Interviewer: The target is a DUF424 family protein from Thermoprotei.

Target sequence: MADLYSLKIIKTESSKTVLVCDAELLGKKFTESKGVLDISEEYYGGEIVEEEAVMTELINADYISLVGERSVNLGVKSGMIHPEAVTRISGIPYAIFVNTLF

Starting minibinder: EEYRVQAHLIRDHLRIEINGEEVESKNPELYKKLEEKFKKIVDMLMGIGEDPKMSEEKLEELLDEFDELIKELLDEVFN

Computed backbone of the complex, before any changes:
Amino acid sequence: MADLYSLKIIKTESSKTVLVCDAELLGKKFTESKGVLDISEEYYGGEIVEEEAVMTELINADYISLVGERSVNLGVKSGMIHPEAVTRISGIPYAIFVNTLF
Amino acid sequence: EEYRVQAHLIRDHLRIEINGEEVESKNPELYKKLEEKFKKIVDMLMGIGEDPKMSEEKLEELLDEFDELIKELLDEVFN
């Protein structure tokens, strides 16, 4: 069975923001000490897709948010994310990064 | 000229690379603004912080402000 992701794209006049999370994490909230990760369907709810669609959208994104083991792994394996830039809350990894041409 | 700007939070501090090279700001106030703004963007995307809710309009505003700060950094480094 193929792994599923939620893929949301937010385009502004000047930039493309791509939000990706493991599909099963949608609607969940994780709290640890003073850290909170709120994966609301309002913000992260997008099209449910497989890996190929995610990678297609990541290659030209300016701002990228990846949440969950599988989503973060896509960024690390592809060389987009420095492994030390991965953070965890309640064991859930996430990374946010910028890759913009000026 | 074109500049490829990459940014991450590494150990809770902003790391910026321009055309593949890590940049250290010679202006501590500019670096502080960049880091604070980037962290605010992270907080909004994660659903945390003092702001009540993320909206696409608020996110656009923060991203535009961050972009303007990056342009200031580029001017400092290359001019």

Designer: All structures and outcomes here are computed rather than measured, with each effect judged by comparing predicted interfaces.

Interviewer: The first trial makes binder replacements L9->I, L45->A and F66->E. L9 only grazes the target, L45 touches target L19, Y44 and I96, and F66 rests on target Y63. What happens?

Designer: The design ranks worse. A45 meets target Y43 and Y44 but leaves L19 and I96, while E66 finds no lasting partner. Lost hydrophobic packing is the likely cost.

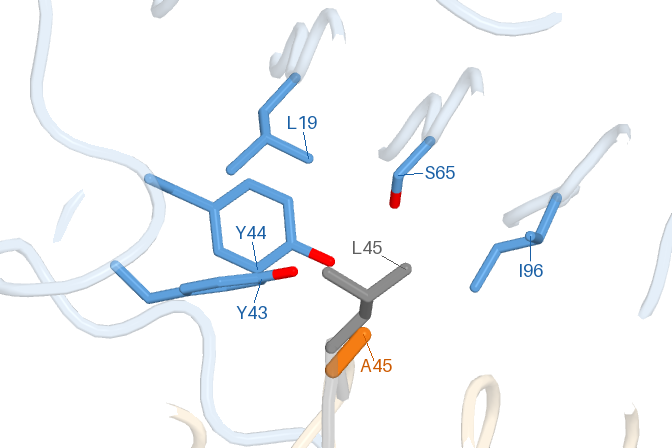
L45->A near target L19, Y43, Y44 and I96, with the old side chain gray, the new orange and target residues blue. Dashes in these pictures mark polar contacts in a single prediction; the text follows the consensus of the predictions, so the two can differ.

Interviewer: What about A7->F? A7 lies against target V98, and their backbones share a hydrogen bond.

Designer: It ranks about the same. F7 keeps both interactions, and the ring finds no new partner, which may explain why.

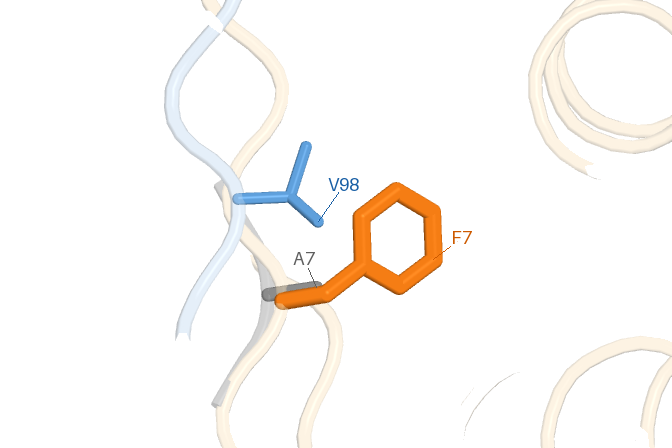
A7->F beside target V98.

Interviewer: And L9->I alone, where leucine brushes target E84 and A85?

Designer: Predicted affinity is essentially unchanged, and I9 stays just as peripheral. That points to the other two replacements for the first trial's loss.

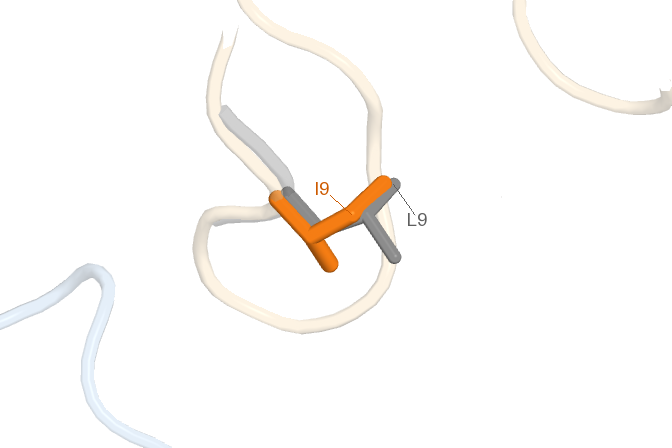
L9->I, with no target residue close enough to draw.

Interviewer: F66->Y adds a hydroxyl to the ring touching target Y63. How does it fare?

Designer: It is a poorer predicted binder. Y66 leaves target Y63 and only skims V98. As with glutamate, added polarity may suit this site badly.

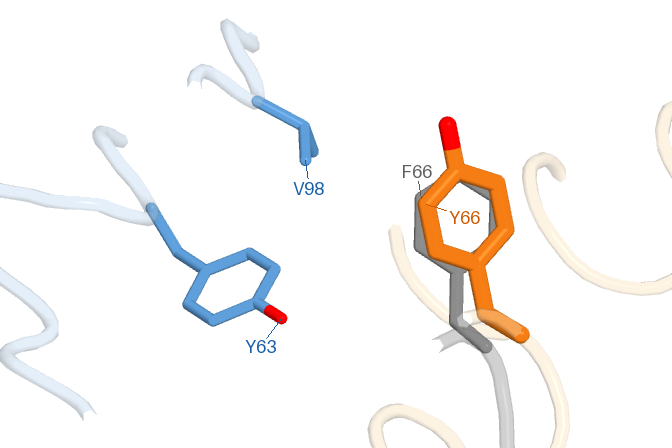
F66->Y near target Y63 and V98.

Interviewer: Next come Q6->S, E60->K and L63->Y. The old residues touch target N99, T12 and Y63, respectively.

Designer: The ranking hardly moves. S6 loosens its contact, K60 adds target I10, and the new tyrosine adds target T17 and a backbone hydrogen bond to target Y63. Gains and losses may cancel.

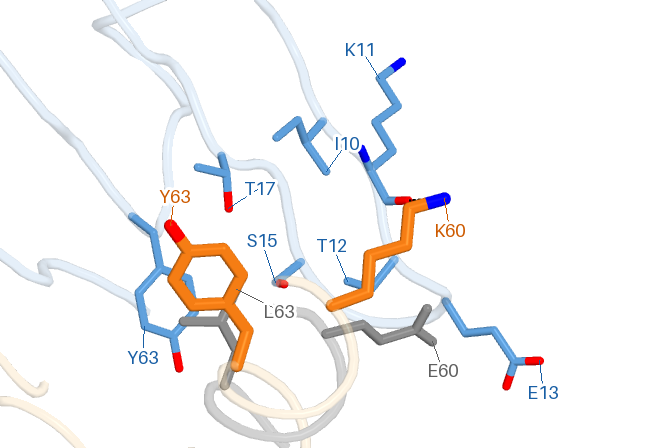
L63->Y and E60->K near target I10, T12, T17 and Y63.

Interviewer: What does I48->N do, in the binder loop that leans on target V36?

Designer: Predicted affinity increases, making this the best design so far. N48 still touches target V36 and now hydrogen-bonds to its backbone. The amide probably helps by satisfying a polar backbone group, which isoleucine's side chain cannot do.

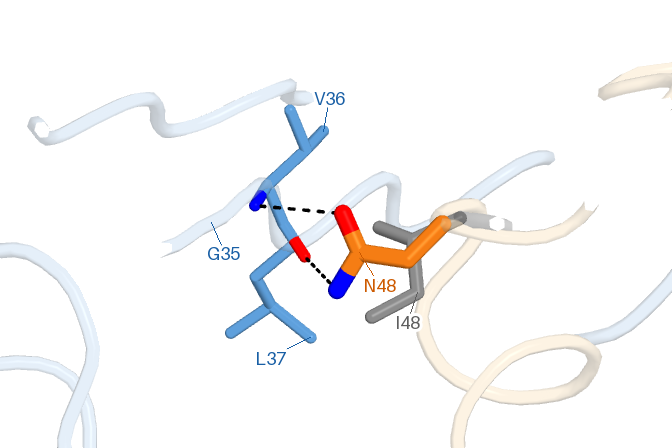
I48->N beside target G35, V36 and L37.

Interviewer: On that design, what about R11->Q with F38->G? R11 forms a salt bridge with target E84, and F38 touches target V98.

Designer: The pair is predicted to bind worse. Neither new residue holds a contact with the target. Either loss could matter, and glycine may also destabilize the binder's first helix.

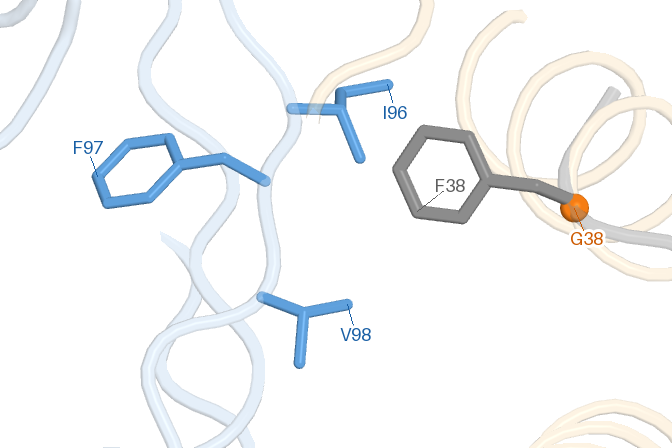
F38->G near target I96, F97 and V98.

Interviewer: And E2->M, R4->Q and F38->Y? E2 touches target L101, R4 hydrogen-bonds to target N99 and touches T100 and L101, and F38 meets target V98.

Designer: That is inferior by the score. Q4 loses target T100, but the other contacts survive, and Y38 adds a hydrogen bond to target I96's backbone. The contacts don't clearly explain the decline.

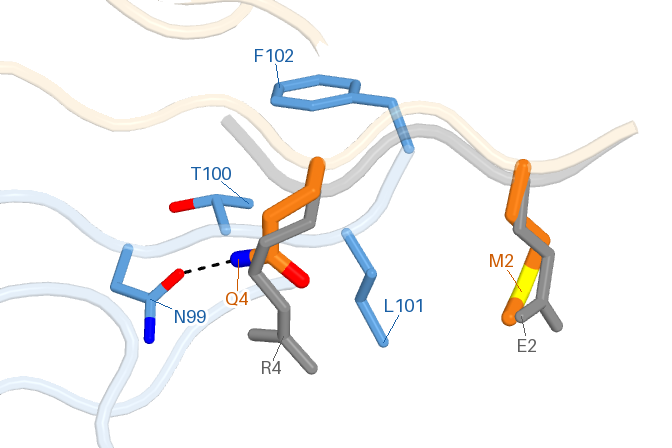
R4->Q and E2->M along target N99, T100, L101 and F102.

Interviewer: Next is M46->I with M54->Q. M46 touches target L37, I89 and Y94 and pairs backbones with D38. M54 rests on target Y43, with a backbone hydrogen bond to it.

Designer: This ranks better and becomes the best design so far. I46 keeps those partners except target I89. Q54 stays against target Y43 but hydrogen-bonds to S40 instead. An amide may suit this polar spot, though the two replacements aren't separated.

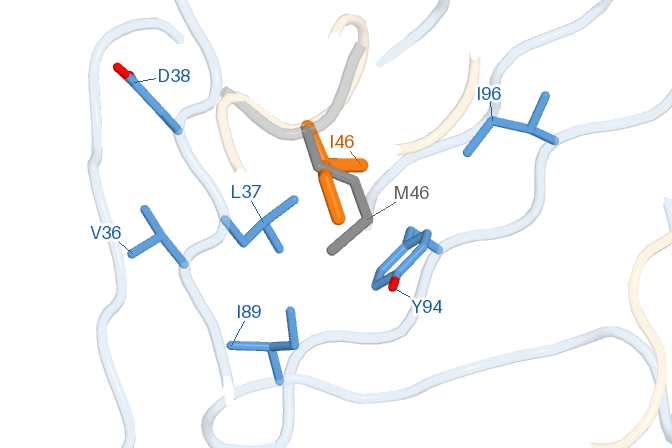
M46->I near target L37, D38, I89 and Y94.

Interviewer: What about V5->H, H8->V and Q54->F? V5 pairs backbones with target T100 and touches F102, H8 meets target I81, A85 and F97, and Q54 engages target S40 and Y43.

Designer: Predicted affinity decreases sharply. The binder can no longer be placed reliably, so its new contacts are unknown. Disturbing its strand and loop together may be too much.

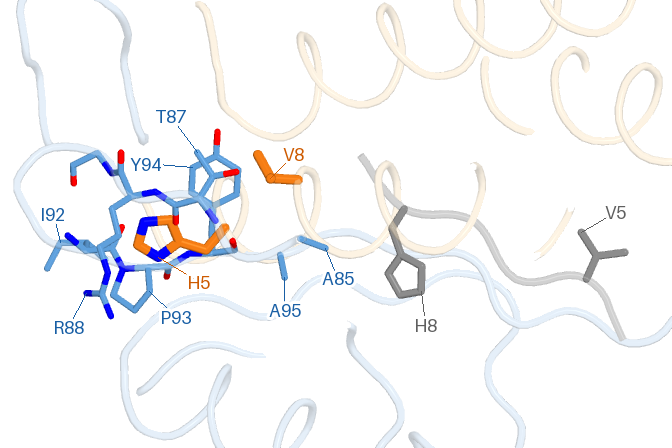
H8->V and V5->H, laid onto the earlier design's pose, near target A85, T87, I89 and Y94.

Interviewer: How about E2->I with L45->M? E2 touches target L101, while L45 touches target Y43 and I96 and makes a backbone hydrogen bond to Y44.

Designer: It is about level by the score. I2 keeps target L101, and M45 keeps target Y44 and I96 but loses Y43. Both seem adequate substitutes.

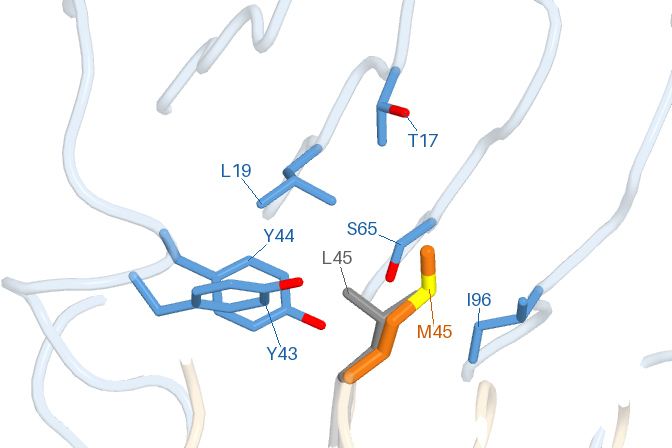
L45->M near target L19, Y43, Y44 and I96.

Interviewer: Suppose L45->M comes with V5->F instead, where valine meets target T100 and F102?

Designer: Predicted affinity stays about the same. F5 keeps the backbone bond and spreads across target V98, T100 and F102, while M45 behaves as before. The extra packing apparently adds little.

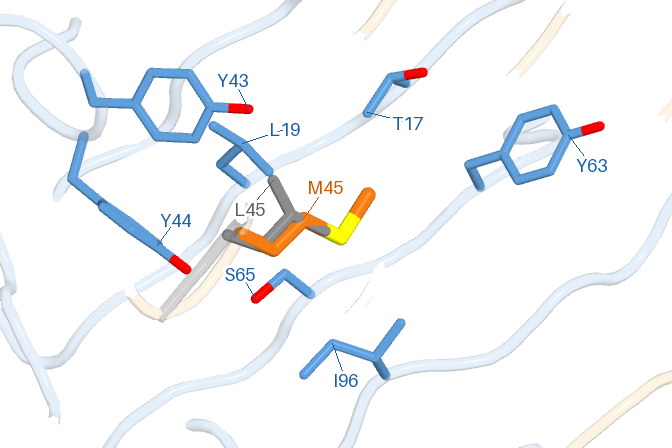
L45->M among target L19, Y43, Y44, Y63 and I96.

Interviewer: V42->L, L45->P and I46->V all sit in the binder's first helix. V42 touches target I96, L45 target Y43, Y44 and I96, and I46 target L37, D38 and Y94. The result?

Designer: It ranks much the same. L42 adds target Y94 and A95, P45 takes over target L37 and the D38 backbone bond, and V46 meets target I89 and Y94. The contacts seem redistributed without net benefit.

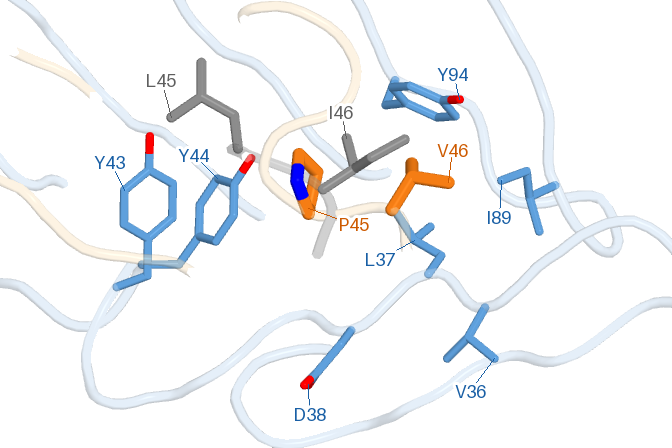
L45->P and I46->V near target L37, D38, Y44, I89 and Y94.

Interviewer: And N48->V with L59->V? N48 bonds to target V36's backbone, and L59 lies against target Y43.

Designer: That is a far poorer predicted binder. V48 shifts to target I89 and Y94, and V59 scarcely reaches target Y43. Losing the amide's bond plausibly hurts, given the earlier gain from I48->N, but shortening L59 may contribute.

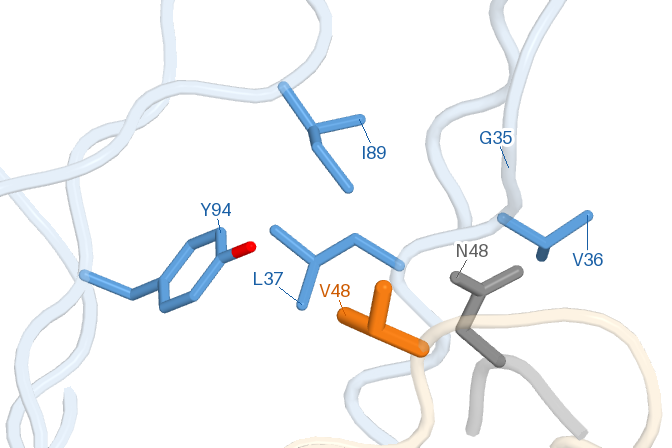
N48->V near target V36, L37, I89 and Y94.

Interviewer: What does L45->M do alone, at the site contacting target Y43, Y44 and I96?

Designer: Predicted binding is practically unaltered. M45 again keeps target Y44 and I96, suggesting that another long hydrophobic side chain serves about equally well.

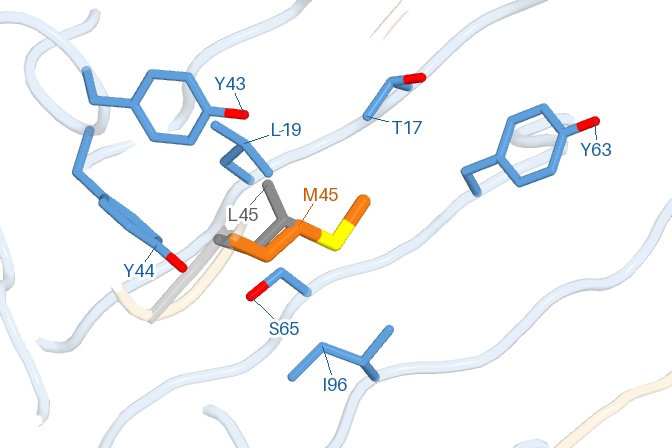
L45->M beside target T17, L19, Y43, Y44 and I96.

Interviewer: E1->R reverses a charge at the binder's tip, which brushes target F102. Does it matter?

Designer: The design ranks about the same. R1 is equally marginal, so its charge probably has little to act on.

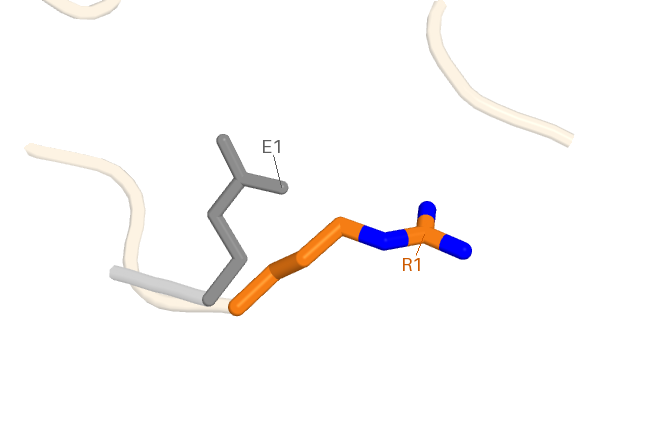
E1->R, with no target residue near enough to draw.

Interviewer: What about Q54->M with L59->M? Both old residues touch target Y43, and Q54 hydrogen-bonds to target S40.

Designer: Predicted affinity decreases. M59 adds target I10 and T17, but M54 loses the bond to target S40 and most contact with Y43. This supports a role for glutamine without isolating it.

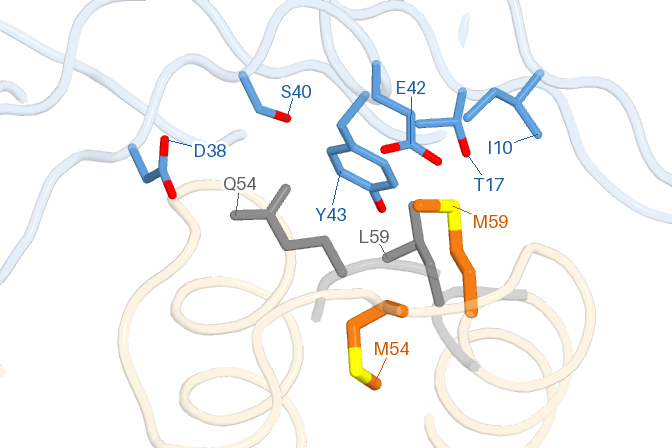
L59->M and Q54->M near target I10, T17, S40 and Y43.

Interviewer: And E2->I, A7->F and H8->Y together? E2 touches target L101, A7 pairs with target V98, and H8 meets target I81, A85 and F97.

Designer: The combination is predicted to bind better and is kept. I2 and F7 retain those partners, while Y8 lies against target H82 and A85. Since E2->I and A7->F made little difference in earlier settings, the larger ring of Y8 may be responsible, but the three could act jointly.

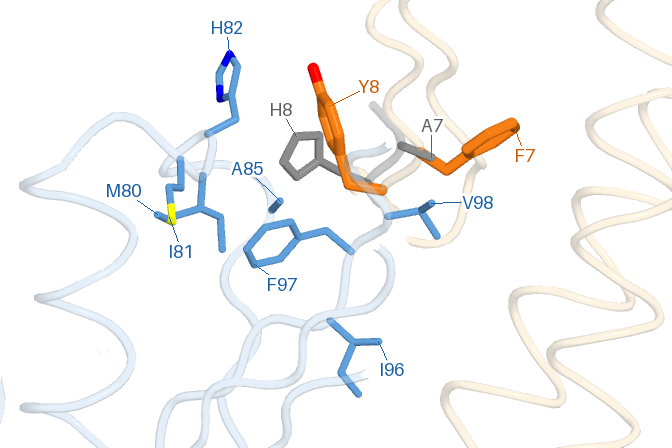
H8->Y and A7->F near target I81, H82, A85, F97 and V98.

Interviewer: Which design is best overall?

Designer: That one, which ranks far better than the start and has a confidently predicted interface. It carries E2->I, A7->F, H8->Y, M46->I, I48->N and M54->Q.

Final sequence: EIYRVQFYLIRDHLRIEINGEEVESKNPELYKKLEEKFKKIVDMLIGNGEDPKQSEEKLEELLDEFDELIKELLDEVFN

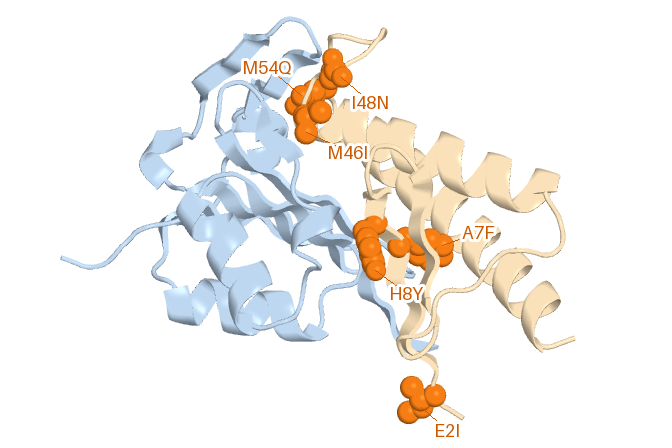
The final complex, with the target pale blue, the binder pale orange and side chains that differ from the start as orange spheres.

Interviewer: What does this target want from a binder?

Designer: The predictions favor a strand whose positions 3, 5 and 7 pair backbones with target F102, T100 and V98, possibly helped by tyrosine at 8. They favor hydrophobic side chains at binder 38, 42, 45 and 46, covering target L37, Y43, Y94, I96 and V98, and phenylalanine at 66 against target Y63. In the binder's loops they favor hydrogen-bonding amides: most clearly N48 for target V36's backbone, and probably Q54 for target S40.

They disfavor polarity at binder 66. On the less direct evidence of combined replacements, they also disfavor hydrophobic residues in place of those amides, tiny residues at 38 or 45, and histidine at 5 together with valine at 8.